Minibinder design against adenylate kinase isoenzyme 6 homolog

Target, a eukaryotic adenylate kinase isoenzyme 6 homolog: MGNEERELPNIIICGTPGTGKTTLAEQVAETTELENICIGDVVKENHLHFGFDEKWKTYDVDEDKVLDYLEPKLLKGGCIIDWHTCGLFSEELIDLVVVLRTDHSKLWERLESRGYSLEKIQENNEAEIMQICLEEARESFDPKIVVELPSESIEEMESNLSRITQWVTNWKKNH

Starting binder, 64 residues: RERREEFLELYQQFREQRDVLQARGGDMRAFYDEFYPLFDEVRRRGDDESFDAFYAALDRYRAQ

In silico complex, binder last:
Amino acid sequence: MGNEERELPNIIICGTPGTGKTTLAEQVAETTELENICIGDVVKENHLHFGFDEKWKTYDVDEDKVLDYLEPKLLKGGCIIDWHTCGLFSEELIDLVVVLRTDHSKLWERLESRGYSLEKIQENNEAEIMQICLEEARESFDPKIVVELPSESIEEMESNLSRITQWVTNWKKNH
Amino acid sequence: RERREEFLELYQQFREQRDVLQARGGDMRAFYDEFYPLFDEVRRRGDDESFDAFYAALDRYRAQ
Repeated sequence: MGNEERELPNIIICGTPGTGKTTLAEQVAETTELENICIGDVVKENHLHFGFDEKWKTYDVDEDKVLDYLEPKLLKGGCIIDWHTCGLFSEELIDLVVVLRTDHSKLWERLESRGYSLEKIQENNEAEIMQICLEEARESFDPKIVVELPSESIEEMESNLSRITQWVTNWKKNH
Repeated sequence: RERREEFLELYQQFREQRDVLQARGGDMRAFYDEFYPLFDEVRRRGDDESFDAFYAALDRYRAQ
């Protein structure tokens, strides 16, 4: 079954925290048959971690357990993975990798509104400056399935949703 | 490009100056506003002019 075509695609929506990946993932799930899987929630709710890091206010993710949880779902197809990273996932199970990009000024504002500490805001802005998510995607996946999308305005969010929804429609017609 | 190591050195010097500025209570938002486009130019152009502009900005902060 590994080489059998899935009836629905698997998509990763990733980006630095604050780029709007969770909102976009939720909206794509509302306009398609795909199931939204927020990895942050899954990790917390299923204890797929080694504990909580008080300095960074994040869980130390147990990657092997995350992969064990997701693999059966990815084999069936029809998943939207909402996570800040994409390099954990096997290339043969992923059909599209969307990397959201946000200008540093807008990213700073969004992270402030979340109540992040100055240190956390700085580290996430630096991750975006260094293009960590985009570089990981390009190292891990065929460039043909990696799409870099701007996520700085409501108009861009609406355009991104439309592009991904149409991509899903076209994918289903060709598979 | 062969300039990947030079880019990483810029990043390290940026972080050193970040720490100095923060310890003195400087305007961190303005600091990031100034350096973000300089990082973009170095990444895009990768030429002596773009590196020189970045170091000039660091020198201005170091003189404060």

The site is a mostly helical stretch of the target from Asp103 to Glu135. It combines the nonpolar Trp108, Leu118, Ile129 and Met130 with the polar His104, Ser105, Gln122 and Asn125 and acids such as Glu109 and Glu126. The binder meets it with helices 1 and 2.

None of these binders has been made or assayed; all structures and binding effects are predictions. Each candidate is built on the working design, the best so far, and compared with it.

Candidate 1. Y11F/R15K/Y36F changes both helices. Tyr11 hydrogen-bonds to the target's Glu126 and lies against Met130, Arg15 forms a salt bridge with Glu126, and Tyr36 rests on the target's His104 and Ile129. The candidate comes out ahead in the prediction and becomes the working design. Phe11 gives up the hydrogen bond but adds Ile129, Lys15 only grazes Glu126, and Phe36 extends its contacts to Ser105 and Asn125. Rings without hydroxyls may settle more easily around Ile129, although no single swap can be credited.

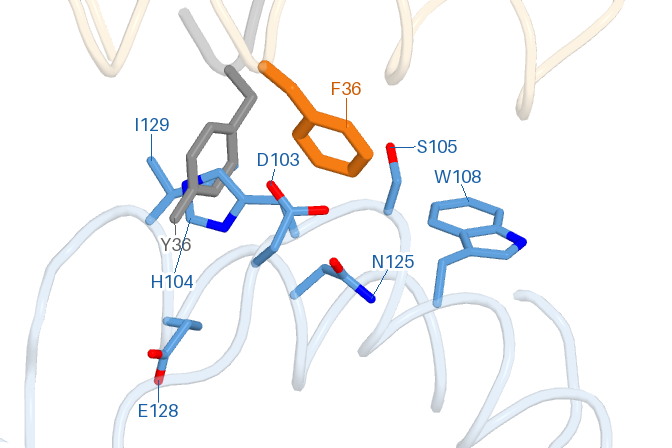
Y36F near the target's His104, Ser105, Asn125 and Ile129, with the old side chain gray, the new one orange and target residues blue. In every panel, a dashed line is a polar contact in that particular model; the text counts only contacts that most of the models share.

Candidate 2. L8R replaces a helix 1 leucine that just brushes the target's Met130. In the prediction it comes out ahead, and Arg8 is carried forward. The arginine is equally distant from Met130, while the binder's Arg29 picks up a hydrogen bond to the target's Ser105. The contacts at position 8 do not explain the gain.

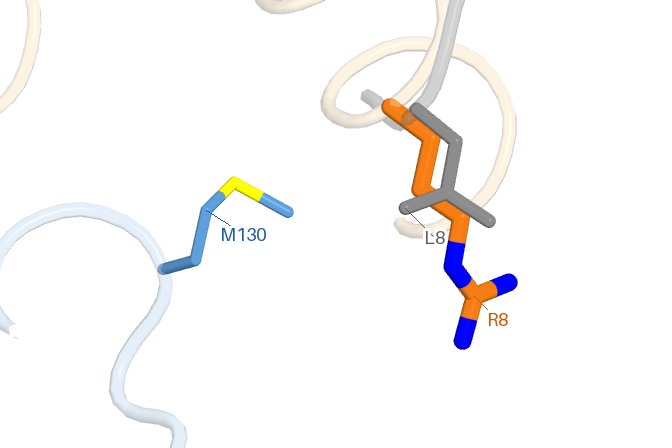
L8R beside the target's Met130.

Candidate 3. D33M swaps a helix 2 aspartate that, in the working design, has only a glancing contact with the target's Ser105. This comes out ahead in the prediction, so Met33 stays. It lies against Ser105 and Trp108, and the binder's Tyr32 gains a hydrogen bond to the target's Gln122, while Arg29 loses its bond to Ser105. A nonpolar chain probably suits this spot better than an acid, especially with the target's Glu109 nearby.

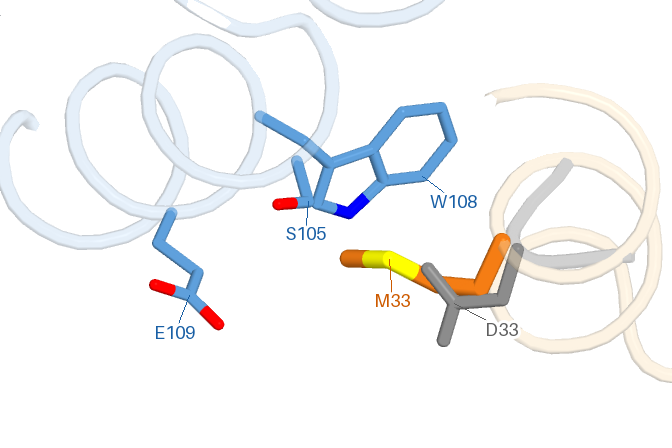
D33M with the target's Ser105, Trp108 and Glu109.

Candidate 4. D40N neutralizes a helix 2 aspartate that hydrogen-bonds to the target's His104 but sits near the like-charged Asp103. The prediction comes out about level, and Asp40 remains. Asn40 makes little contact with either residue, so relief from repulsion may be offset by the lost bond.

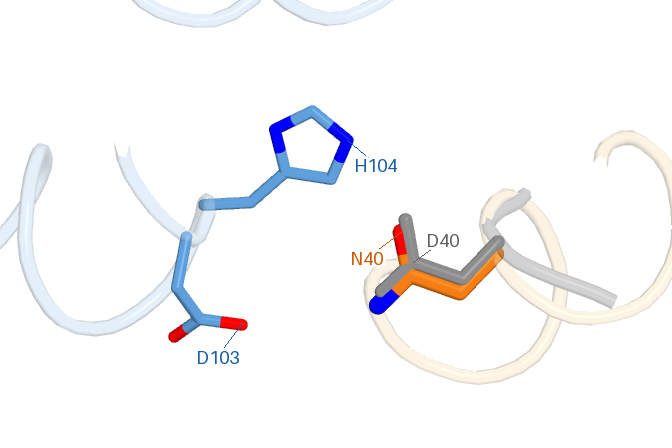
D40N next to the target's Asp103 and His104.

Candidate 5. F11Y restores the hydroxyl to a ring that contacts the target's Glu126, Ile129 and Met130. The two designs come out roughly even in the prediction, and Phe11 is retained. Tyr11 recovers the hydrogen bond to Glu126 but loses Ile129, as does the binder's Phe7. Either ring seems to serve, which suggests that the first candidate's gain owed more to its other swaps.

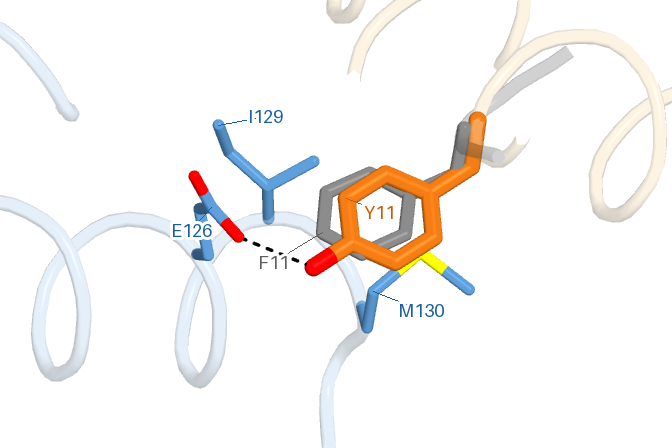
F11Y among the target's Glu126, Ile129 and Met130.

Candidate 6. Q22Y/F36S/R43T alters three contact residues. Gln22 hydrogen-bonds to the target's Gln122, Phe36 now spans His104, Ser105, Trp108, Asn125 and Ile129, and Arg43 bonds to the Ile129 backbone while resting on Gln131. The candidate comes out far behind in the prediction and is dropped. Ser36 reaches only His104 and Ser105, Tyr22 skims Glu119, and Thr43 scarcely meets Gln131. Lost ring packing and lost hydrogen bonds could both contribute.

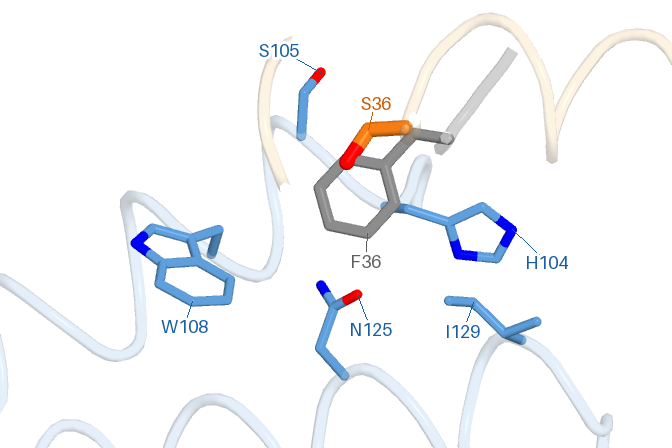
F36S with the target's His104, Ser105, Trp108, Asn125 and Ile129.

Candidate 7. F7W/F36M/R43L changes three residues that meet the target's Ile129: Phe7, which also touches Met130, the broadly packed Phe36, and Arg43, with its hydrogen bond to that backbone. The prediction puts it far behind, and it is discarded. No reliable bound arrangement emerges, so the new contacts are unknown. Leucine cannot supply arginine's hydrogen bond, and the other swaps may spoil the fit around Ile129, but their shares cannot be separated.

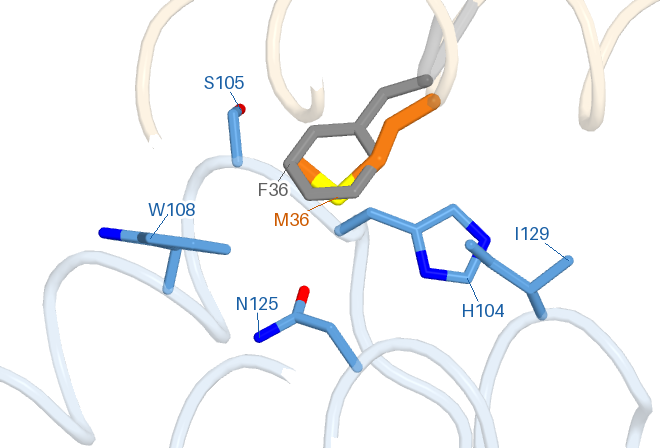
F36M with the target's His104, Trp108, Asn125 and Ile129.

Candidate 8. Y32M replaces a helix 2 tyrosine that lies against the target's Trp108, Gln122 and Glu126 and hydrogen-bonds to the last two. It comes out behind in the prediction, leaving Tyr32 in place. Met32 holds only Trp108, and the binder's Gln22 also loses its bond to Gln122. The position appears to need a polar tip as well as a nonpolar body.

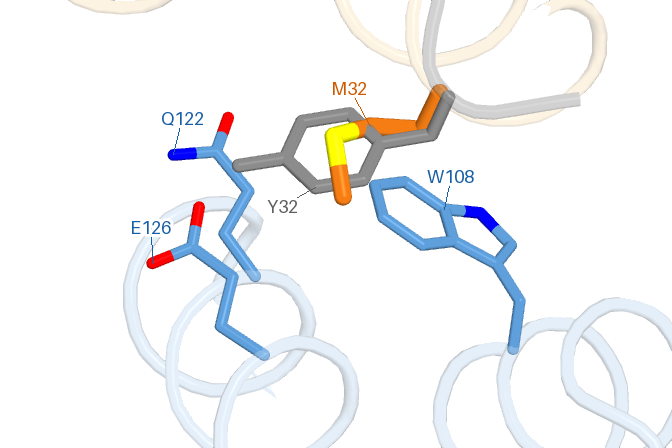
Y32M with the target's Trp108, Gln122 and Glu126.

Candidate 9. R29V shortens an arginine that leans on the target's Trp108 and forms salt bridges with Glu109 and Glu112. The predicted result is about the same, and the swap is not adopted. Val29 has only a faint contact with Trp108. The bridges seem to add little, perhaps because water competes well for charges at the edge of an interface.

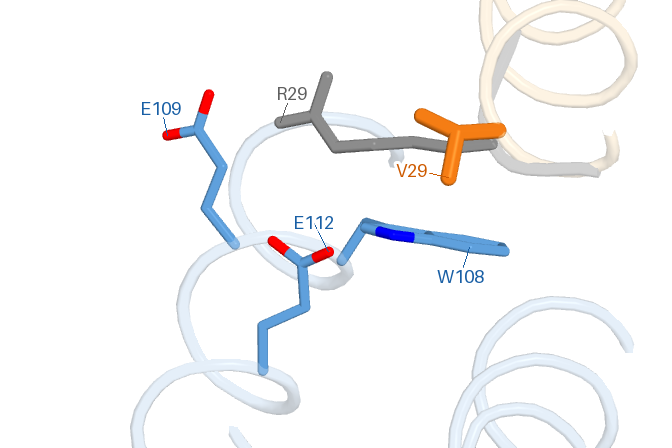
R29V near the target's Trp108, Glu109 and Glu112.

Candidate 10. Y32E puts an acid in place of the tyrosine that links the target's Trp108, Gln122 and Glu126. This candidate comes out behind in the prediction and is set aside. Glu32 still meets Trp108, but it loses both hydrogen bonds and brings a negative charge close to Glu126. Since neutral methionine also falls behind, the missing ring and hydroxyl probably matter apart from any repulsion.

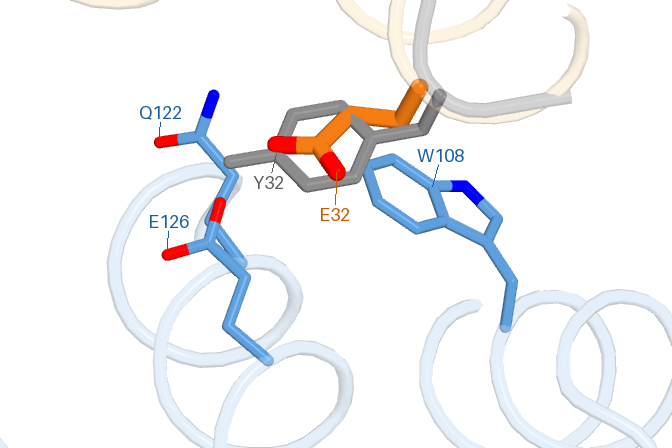
Y32E with the target's Trp108, Gln122 and Glu126.

Candidate 11. E34A trims a helix 2 glutamate that has no consistent contact with the target. The prediction hardly moves, and Glu34 stays. Ala34 makes no regular contact either, as expected for a position outside the interface.

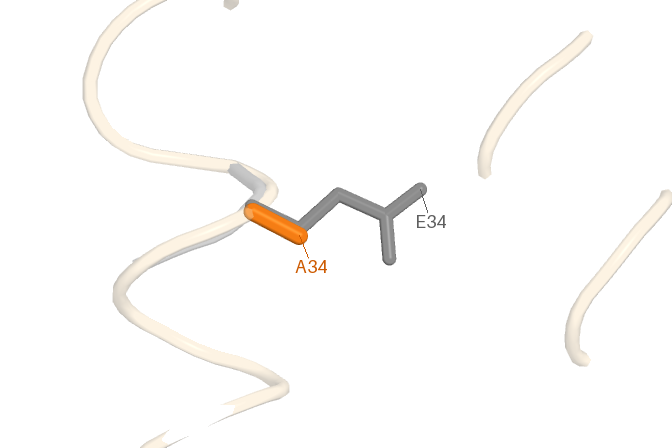
E34A, with no target residue close enough to be drawn.

Candidate 12. R18K changes the helix 1 arginine that forms a salt bridge with the target's Glu126. It comes out about level in the prediction, so Arg18 is kept. Lys18 only brushes Gln122 and Glu126, but the binder's Lys15 takes over the bridge. The two positions may be able to cover for each other.

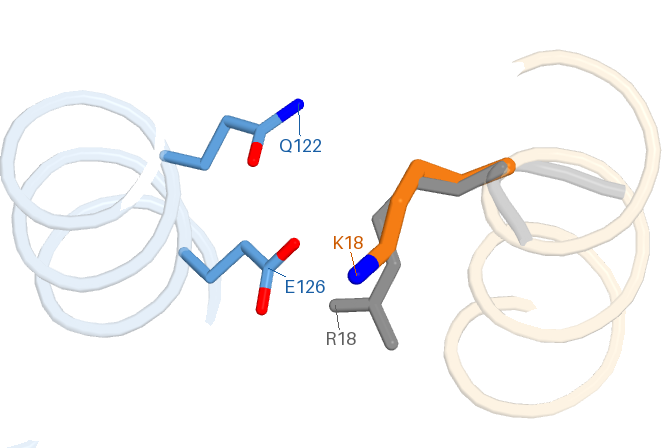
R18K near the target's Gln122 and Glu126.

Candidate 13. Y32I substitutes a branched aliphatic residue for the tyrosine that rests on the target's Trp108 and bonds to Gln122 and Glu126. In the prediction it comes out far behind, and Tyr32 is retained. Ile32 contacts Trp108 and Asn125 but forms neither hydrogen bond, and the binder's Arg29 loses its bridge to the target's Glu112. A short side chain branched near the backbone may fit worse than flexible methionine or glutamate.

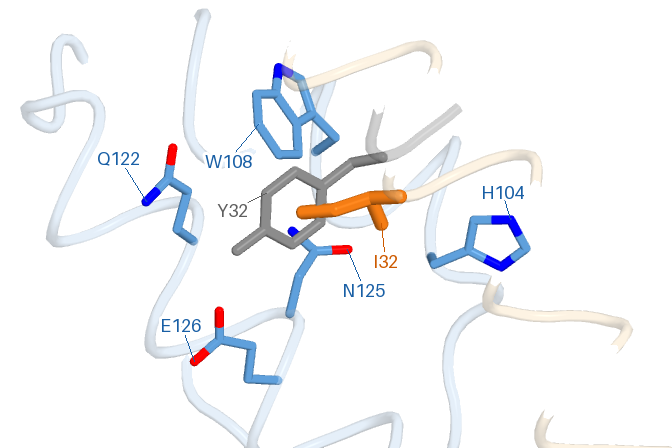
Y32I with the target's Trp108, Gln122, Asn125 and Glu126.

Candidate 14. M33L replaces the methionine lying against the target's Ser105 and Trp108. The candidate is roughly tied in the prediction, and Met33 remains. Leu33 keeps only Ser105. The earlier gain at this position may therefore come more from exchanging an acid for a nonpolar residue than from reaching Trp108.

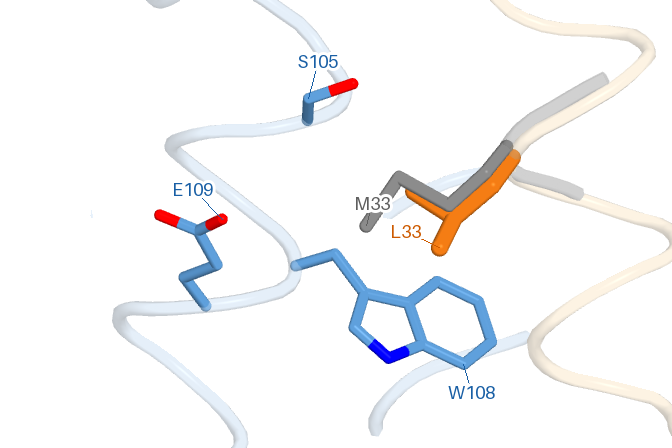
M33L with the target's Ser105, Trp108 and Glu109.

Candidate 15. F11W/R18A/F36L changes Phe11, which contacts the target's Glu126, Ile129 and Met130; Arg18, which bridges to Glu126; and Phe36, which stretches from His104 to Ile129. It comes out far behind in the prediction and is not kept. Trp11 and Ala18 lose Glu126, although the binder's Lys15 again supplies a bridge. Leu36 no longer reaches Asn125 or Ile129, and the binder's Phe7, Gln22 and Met28 each lose a contact. The fit seems to loosen broadly, and no one swap can be blamed.

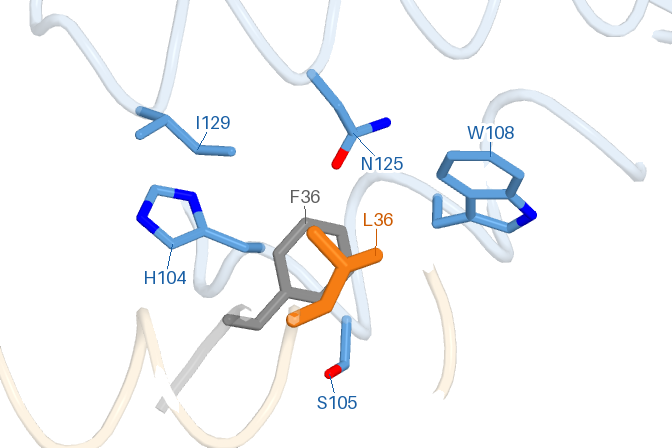
F36L with the target's His104, Ser105, Trp108, Asn125 and Ile129.

Candidate 16. M28L/F36I/F39A alters three nonpolar residues of helix 2. Met28 touches the target's Leu118, Phe39 rests on Ile129, and Phe36 covers the patch from His104 to Ile129. The prediction leaves this candidate far behind, and it is dropped. Its placement on the target is too uncertain to describe contacts. Removing two rings beside Ile129 plausibly strips away much of the packing there.

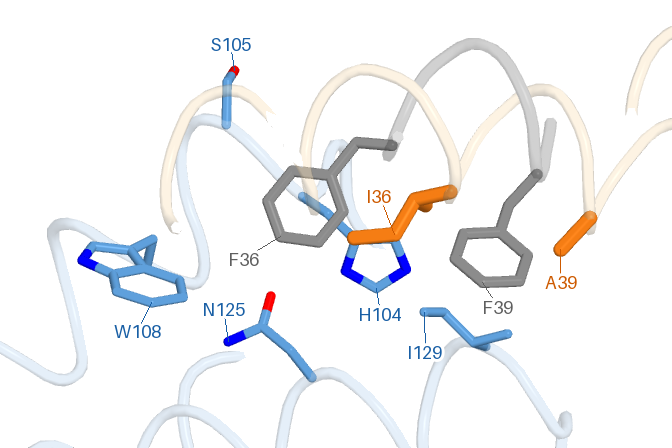
F36I/F39A with the target's His104, Trp108, Asn125 and Ile129.

Candidate 17. R8W replaces an arginine that now grazes the target's Met130 and Glu135. It comes out about even in the prediction, and Arg8 stays. Trp8 settles against Met130, but the added contact brings no clear benefit, and a positive charge does not seem essential here.

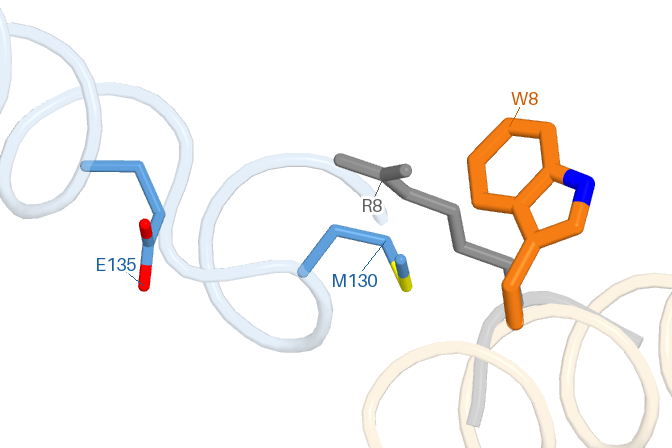
R8W near the target's Met130 and Glu135.

Candidate 18. R4Q/R8Q/F36D changes Arg4, which has no lasting target contact; Arg8, which skims the target's Met130 and Glu135; and Phe36, with its broad contact from His104 to Ile129. The candidate comes out far behind in the prediction and is discarded. Neither glutamine makes a regular contact. Asp36 touches His104 and hydrogen-bonds to Asn125 but gives up Ser105, Trp108 and Ile129. Replacing the ring with a charge is the likeliest cause, though the binder also becomes more negative against an acidic site.

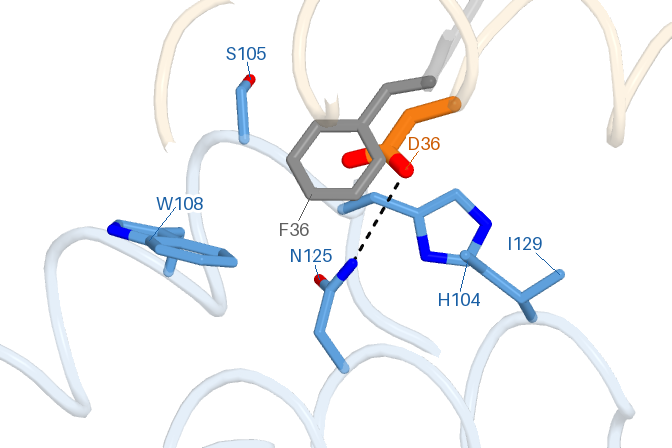
F36D with the target's His104, Ser105, Trp108, Asn125 and Ile129.

Candidate 19. D40E lengthens the acid that hydrogen-bonds to the target's His104 near Asp103. The prediction is essentially unchanged, and Asp40 is retained. Glu40 lies against His104 and bonds to its backbone, yet remains close to Asp103. As with asparagine, the position seems tolerant.

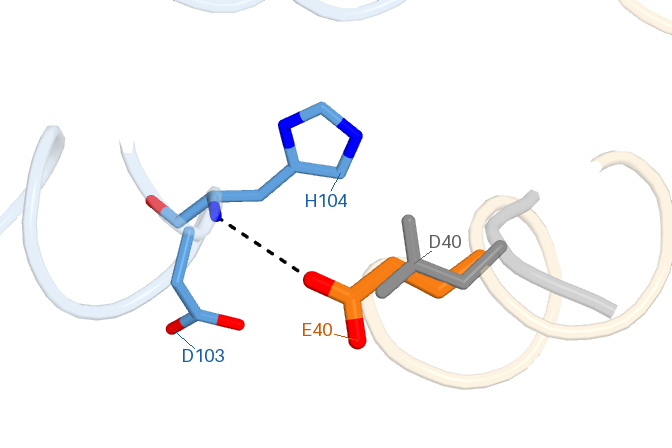
D40E next to the target's Asp103 and His104.

The best design is candidate 3, which carries L8R/Y11F/R15K/D33M/Y36F. It comes out far ahead of the starting binder in the prediction, with a confidently modelled interface.

Final binder: RERREEFRELFQQFKEQRDVLQARGGDMRAFYMEFFPLFDEVRRRGDDESFDAFYAALDRYRAQ

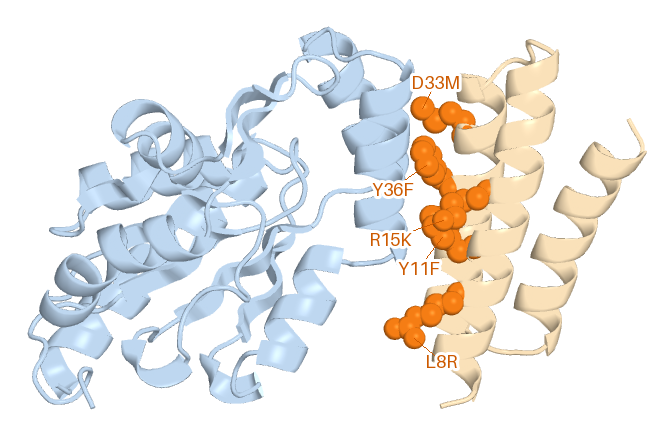
The whole final complex, with the target pale blue, the binder pale orange and side chains that differ from the start as orange spheres.

Against this target, the predictions favor an aromatic center with well-placed hydrogen bonds. The clearest case is the binder's Tyr32, whose ring meets the target's Trp108 while the residue bonds to Gln122 and Glu126; methionine, glutamate and especially isoleucine do worse. Phe36 appears to be the other anchor, spanning the target's His104, Trp108 and Ile129. Every candidate that replaces it with a non-aromatic residue falls far behind, though always alongside other swaps.

Around these, the predictions favor methionine or leucine over aspartate at binder position 33, phenylalanine or tyrosine at 11, and arginine over leucine at 8, where tryptophan does about as well. The binder's Phe7 and Phe39 help enclose the target's Ile129, and Gln22, Met28 and Arg43 hold the edges, but none is tested alone. A basic residue at 15 or 18 can pair with the target's Glu126, while positions 29, 34 and 40 tolerate the swaps tried. The changes to avoid are chiefly those that remove the rings at 32 and 36 or put an acid at 32, 33 or 36.